Side-chain changes in a nanobody against Q9YBD5

The target was the protein with UniProt accession Q9YBD5.

Target sequence: MEGEGLLVRKIRSGVVIDHIPPGRAFTMLKALGLLPPRGYRWRIAVVINAESSKLGRKDILKIEGYKPRQRDLEVLGIIAPGATFNVIEDYKVVEKVKLKLPEESQGVLRCPNPTCITRKEREKAVSKMVLVSQDPPAYRCVYCGTTVMGDEIHDLISP

Starting nanobody, numbered sequentially along the chain: EVQLVESGGGVVQPGGSLRLSCAASGYWFSIRAMSWVRQAPGKGPEWVSSIYSSGGQTMYADSVKGRFTISRDNSKNTLYLQMNSLRPEDTALYYCAKDFYSWDKHDRSSQGTLVTVSS

The two are predicted to dock like this:
């Protein structure tokens, strides 16, 4: 008896993010502000732990009607560098981008150190985190030197 | 709707211990960092401790290092603060907050739990 794969309908317009490292799809939804309750105005399909010739296993996100901001693309690159971001129009891929770790993040990654000058409301300094390692990924705050690596970087994404 | 419900506060003598709990619902607790914050009468909010979503790393204010321990149980959607060697200056309303950042806002989603340390 042959097994059947999960069937997910083609979307007319929106975004398909493929080759997501397994276990990161919900982290992406959270970081984009698309996790319930806020995300319910979009039709979202999530495929968890699919087989991938490239990664062995992967997650996939399909978000119908989604038009990402530049901040959102930076967020996606932080969570899933190497994933494939596909823009869909009229059921066709019209743009394909390989996501990558940004060399620096201004305002997207917030320094977790509560004593950092960027955490004080009367100061106007915006968090700036710079990439200091690709593998494992690591970012360092330019103001206080706090360094965060690996999957814990994902906790630094400000809502 | 996001809900954070704190419990475990009370009146305790100096040197005593309390364990606070924060029951969370309405959001994906296991993929978010969490913080404990306290507010003493007449003062603004003071960050106490934070924990990463994995539970793998923790941070503490200097005033509580060595006395307080933050922890979480992601299977129960619950955050904890074990407070030992309590001092009168630990007297405050304690509440939990999502992430490292949201604790510094005026709009809290919870009432907190009162800890009074007095002889």
């Amino acid at each position: 008896m042959e097994g059947e794969g999960l069937l997910v309908r083609k979307i007319r317009s929106g975004v398909v993010i493929d080759h997501i490292p397994p276990g990161r799809a919900f982290t992406m939804l959270k970081a984009l502000g698309l996790l319930p309750p806020r995300g319910y105005r979009w039709r979202i399909a999530v495929v968890i732990n699919a087989e991938s010739s490239k990664l062995g296993r992967k997650d996939i996100l399909k978000i119908e009607g989604y038009k990402p901001r530049q901040r959102d693309l930076e967020v996606l690159g932080i969570i899933a560098p190497g994933a494939t971001f596909n823009v869909i129009e009229d059921y066709k891929v019209v743009e394909k981008v390989k996501l990558k770790l940004p060399e620096e993040s201004q305002g997207v990654l917030r320094c977790p150190n509560p004593t950092c000058i960027t955490r004080k409301e009367r100061e106007k300094a915006v968090s700036k985190m710079v990439l200091v390692s690709q593998d494992p990924p690591a970012y360092r705050c330019v103001y206080c030197g706090t360094t965060v690596m690996g999957d814990e970087i994902h906790d630094l994404i400000s809502p | 709707e996001v809900q954070l419900v704190e419990s475990g506060g009370g009146v305790v003598q100096p040197g005593g211990s309390l364990r606070l709990s924060c029951a969370a619902s309405g959001y994906w607790f296991s993929i978010r960092a969490m913080s404990w914050v306290r507010q003493a009468p007449g003062k603004g909010p003071e960050w106490v401790s934070s924990i990463y979503s994995s539970g793998g790393q923790t941070m503490y204010a200097d005033s509580v290092k060595g006395r307080f321990t933050i922890s979480r149980d992601n299977s129960k959607n619950t955050l904890y603060l074990q407070m030992n060697s309590l001092r009168p200056e630990d007297t405050a309303l304690y509440y939990c907050a999502k992430d490292f950042y949201s604790w510094d806002k005026h709009d809290r989603s919870s009432q907190g739990t009162l800890v009074t340390v007095s002889s």

All structures described here were computed models, and the binding outcomes were predicted from them rather than measured.

The first trial made the change Y101I in the binder's CDR3 loop. Y101 lay against target residues R110, R119 and L156 and hydrogen-bonded to the backbone of R110. Versus the starting design, the variant was predicted to be a far weaker binder. It could not be placed reliably on the target, which suggested that a short, branched side chain could not replace the broad ring and its hydrogen bond. The starting sequence remained the working design.

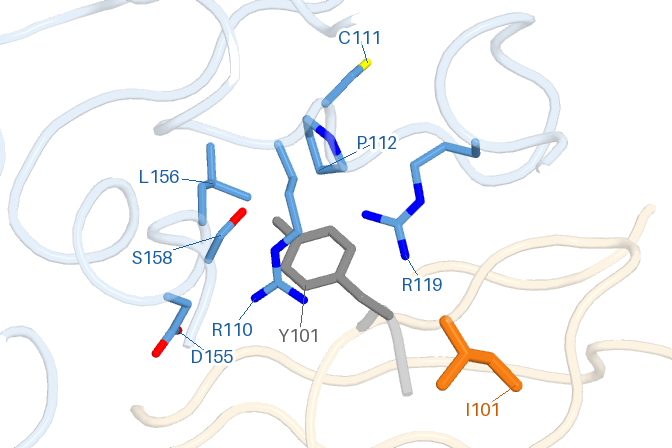
Y101I near target R110, R119 and L156, with the old side chain in gray, the new one in orange and target residues in blue. In every panel, a dashed line is a polar contact in that particular model; the description keeps to bonds found in a majority of the models.

The second trial tested S53R in CDR2, where serine hydrogen-bonded to target D155 through both backbone and side chain. The binder with S53R was a far weaker predicted hit than the working design and was set aside. Its binding position was uncertain. Although arginine complements aspartate in charge, this site probably needed a small group that could bond at close range.

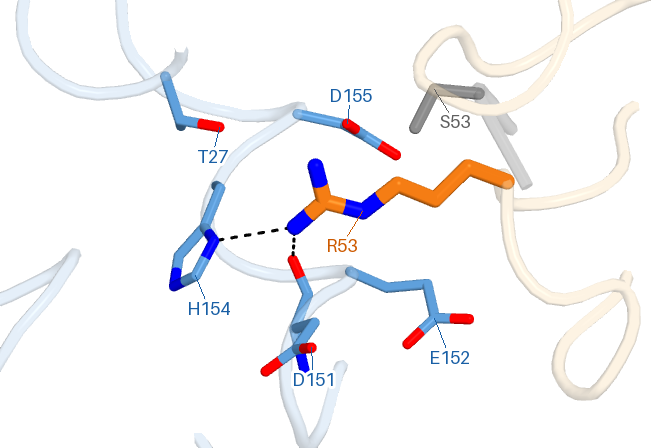
S53R with target D151, E152, H154 and D155.

The third trial introduced D104L in CDR3, where the aspartate sat near the like charge of target E121. This change appeared highly detrimental to predicted binding and was dropped. The model gave no dependable contacts to explain the loss, but simply removing the negative charge was evidently no remedy.

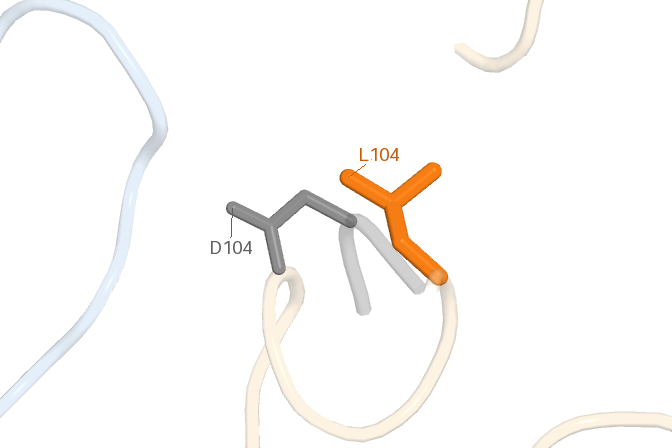
D104L, with the old binder laid onto the new pose and no target residue close enough to be drawn.

The fourth trial changed the same aspartate near target E121 by D104E. Versus the working design, this variant was predicted to bind more strongly. E104 formed a salt bridge with target R119, probably because its extra methylene carried the acid within reach of the arginine. D104E entered the working design.

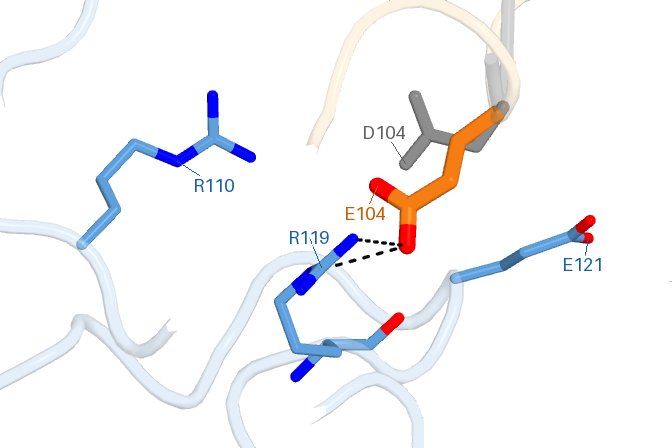
D104E with target R110, R119 and E121.

The fifth trial combined A33N in CDR1 with Q57H in CDR2. A33 rested against target D155, while Q57 touched and hydrogen-bonded to target E152. The resulting binder was a much weaker predicted hit than the working design, and neither change was kept. No reliable complex emerged. Crowding at D155 or loss of the bond to E152 could have been responsible, but the trial did not separate them.

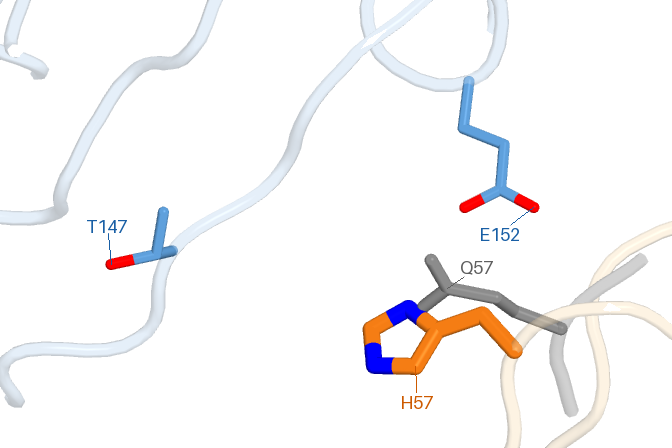
Q57H with target T147 and E152.

The sixth trial paired Q57K with F100V. Q57 bonded to target E152, and F100 in CDR3 lay against target P112 and D155 while its backbone hydrogen-bonded to R119. Together the changes appeared very harmful to modelled binding, so the working design stood. The variant had no well-defined placement. Valine may have been too small to span the surface covered by the ring, although a cost from lysine could not be excluded.

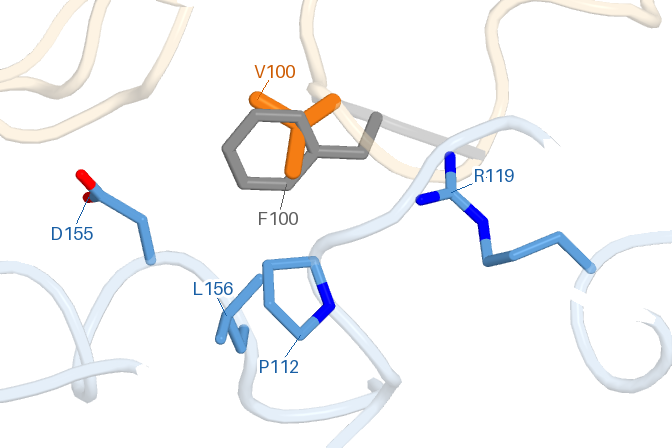
F100V with target P112, R119, D155 and L156.

The seventh trial made R32W and Q57R. In CDR1, R32 pressed against target K30, bringing like charges together, and Q57 still bonded to target E152. Versus the working design, the variant was expected to be the stronger binder. W32 contacted target K30 and P159, while R57 made a salt bridge with E152 and a hydrogen bond to the backbone of T147. Binder W28 lost contact with target L35, and binder S54 lost its bond to E152. Relief of repulsion, the new charge pair or both presumably outweighed these losses. Both changes were carried forward.

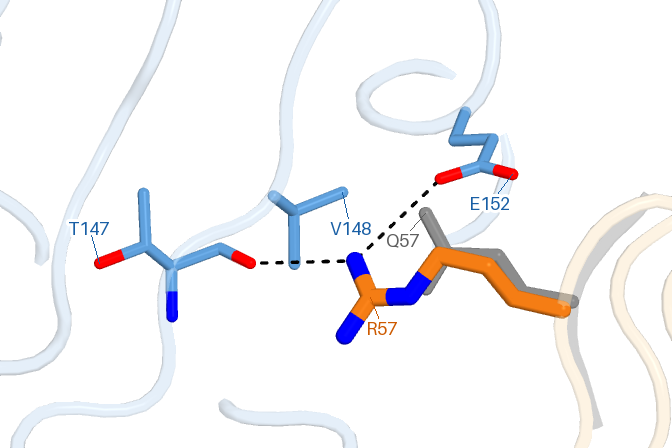
Q57R with target T147, V148 and E152.

The eighth trial combined M59I, just beyond the CDR2 loop, with Y101I. M59 touched target P112, and Y101 now lay against target R110, R119, L156 and S158, still bonding to the R110 backbone. This binder was a far weaker predicted hit than the working design and was not retained. I59 reached target P112 and P114, but I101 touched only R110, and other contacts shifted across the interface. Since Y101I had been damaging alone, loss of the ring was the likelier cause.

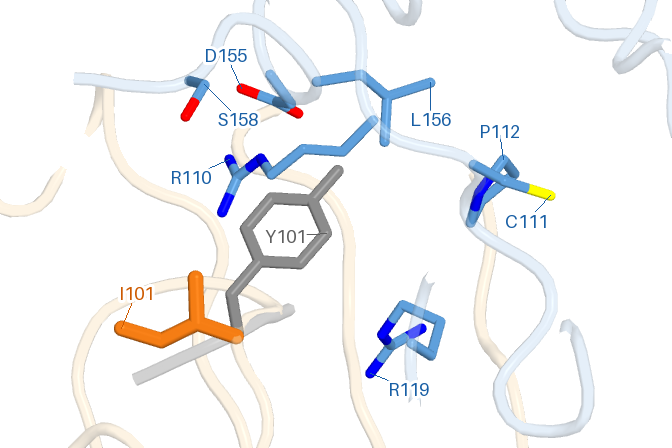
Y101I with target R110, R119, L156 and S158.

The ninth trial tested Y101G with E104W. Y101 occupied its site among target R110, R119 and L156, while E104 formed salt bridges with both arginines. The pair appeared strongly detrimental to computed binding, leaving the working design unchanged. G101 only grazed the arginines, and W104 leaned on R119 without pairing with its charge. A new salt bridge from binder D99 to R110 apparently could not make up for the missing ring and glutamate.

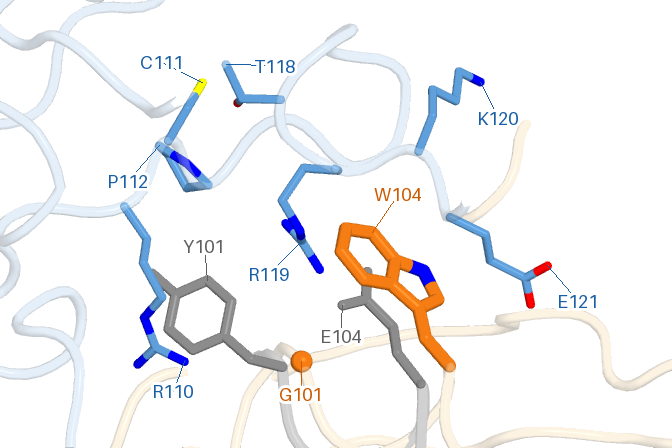
Y101G and E104W with target R110, R119 and E121.

The tenth trial made W103D and E104W in CDR3. W103 only brushed target R119, whereas E104 paired with target R110 and R119. Versus the working design, the variant was predicted to bind far more weakly, and it was discarded. Neither new residue held a steady contact, and binder F100 lost its packing against target P112 and D155. An acid at position 103 seemingly could not stand in for one at 104, and the changes may also have disturbed the loop.

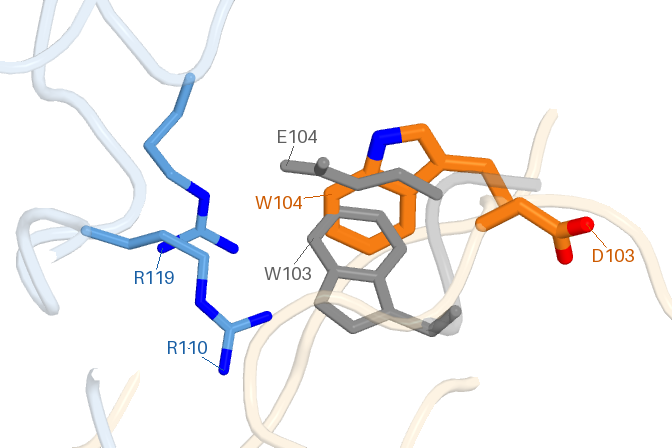
W103D and E104W with target R110 and R119.

The eleventh trial combined I31L in CDR1 with Y101W. I31 touched target K30 and bonded to it through the binder backbone. Y101 contacted target R110, R119, L156 and S158. The binder with both changes was a stronger predicted hit than the working design. L31 kept the K30 interactions and added target F26, while binder W28 regained target L35. W101 covered R110, R119 and L156 and hydrogen-bonded to the backbone of target C111. Leucine's shape may have suited the hydrophobic patch, and the indole preserved a flat face with a hydrogen-bond donor. Neither change was tested alone, and both joined the working design.

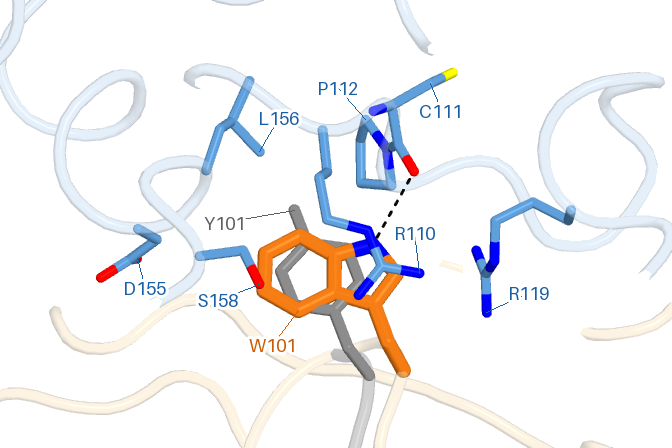
Y101W with target R110, C111, R119 and L156.

The twelfth trial introduced L31N and W101Q. L31 lay against target F26 and K30, and W101 against target R110, R119 and L156. These changes appeared highly detrimental to predicted binding, and the working design was kept. N31 held K30 but lost F26, while Q101 made only a backbone hydrogen bond to R119. Binder A33, R57 and F100 also lost contacts. New polar interactions elsewhere probably could not replace the lost packing.

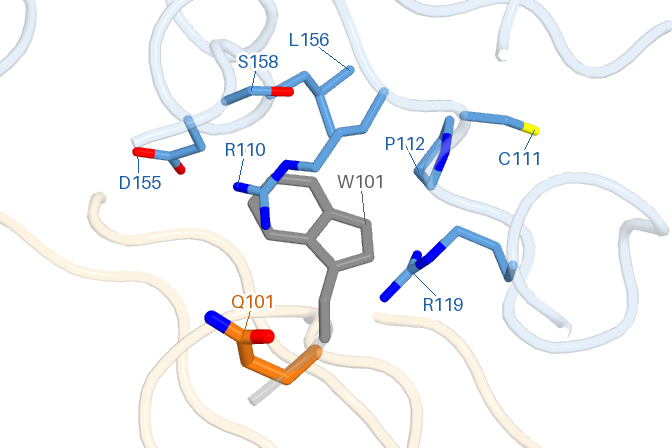
W101Q with target R110, C111, R119 and L156.

The thirteenth trial tested R57K with W101E. R57 paired with target E152 and bonded to the T147 backbone, while W101 covered target R110, R119 and L156 and bonded to C111. Versus the working design, the variant was expected to be the weaker binder, and it was not adopted. K57 still touched E152 but made neither of arginine's polar interactions. E101 contacted only R110, forming a salt bridge that may have partly offset the loss of the ring.

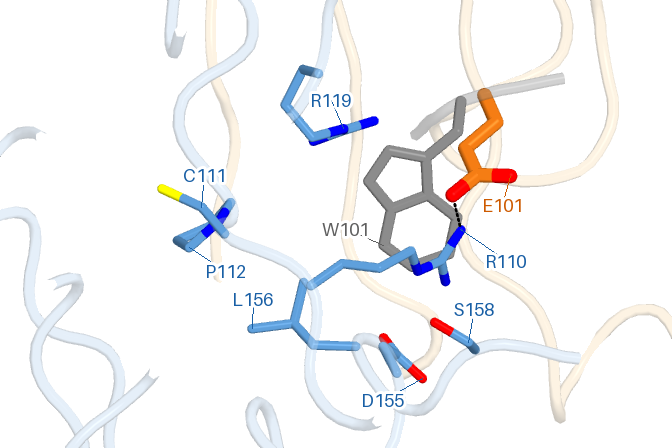
W101E with target R110, C111, R119 and L156.

The fourteenth trial paired S53M with F100P. S53 hydrogen-bonded to target D155, and F100 lay against target P112, D155 and L156 with a backbone bond to R119. This binder was a far weaker predicted hit than the working design and was set aside. No trustworthy arrangement was found. Methionine lacks serine's hydroxyl, and proline removes the aromatic ring while restricting the backbone, so either could have disrupted the interface.

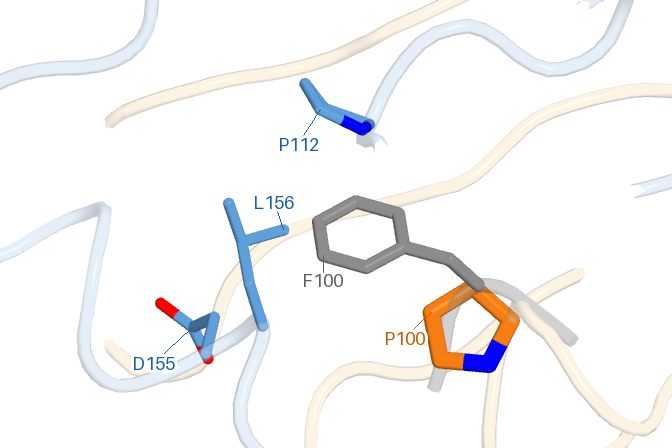
F100P with target P112, D155 and L156.

The best design overall came from the eleventh trial and carried I31L, R32W, Q57R, Y101W and D104E. It was predicted to bind far better than the start, and its interface was modelled with confidence.

Final sequence: EVQLVESGGGVVQPGGSLRLSCAASGYWFSLWAMSWVRQAPGKGPEWVSSIYSSGGRTMYADSVKGRFTISRDNSKNTLYLQMNSLRPEDTALYYCAKDFWSWEKHDRSSQGTLVTVSS

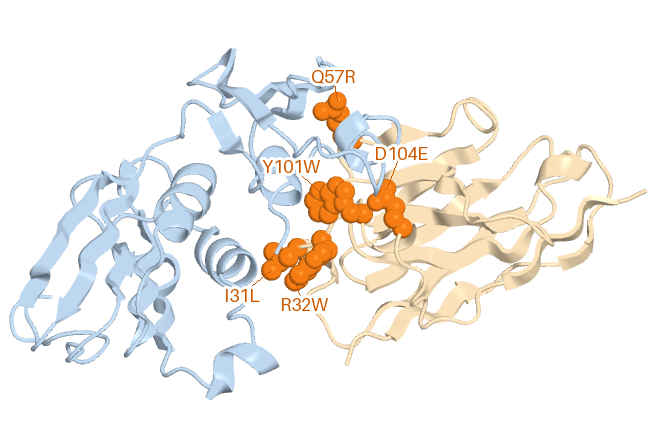
The whole final complex, with the target in pale blue, the binder in pale orange and side chains that differ from the start as orange spheres.

Against this target, the predictions favored aromatic residues at binder positions 100 and 101: phenylalanine against target P112, D155 and L156, and tryptophan or tyrosine against target R110, R119 and L156. They also favored polar groups of suitable reach, namely serine at 53 for target D155, arginine at 57 for target E152 and T147, and glutamate at 104 for target R119. Hydrophobic binder residues W28, L31 and W32 covered target F26, K30 and L35, while binder A33, W47, Y52 and M59 supplied further packing. The preferences at 31, 32, 57 and 100, and for tryptophan over tyrosine at 101, rested on paired changes and were less certain. The predictions argued against nonaromatic residues at 100 or 101, long side chains at 53 and hydrophobic replacements for the acid at 104.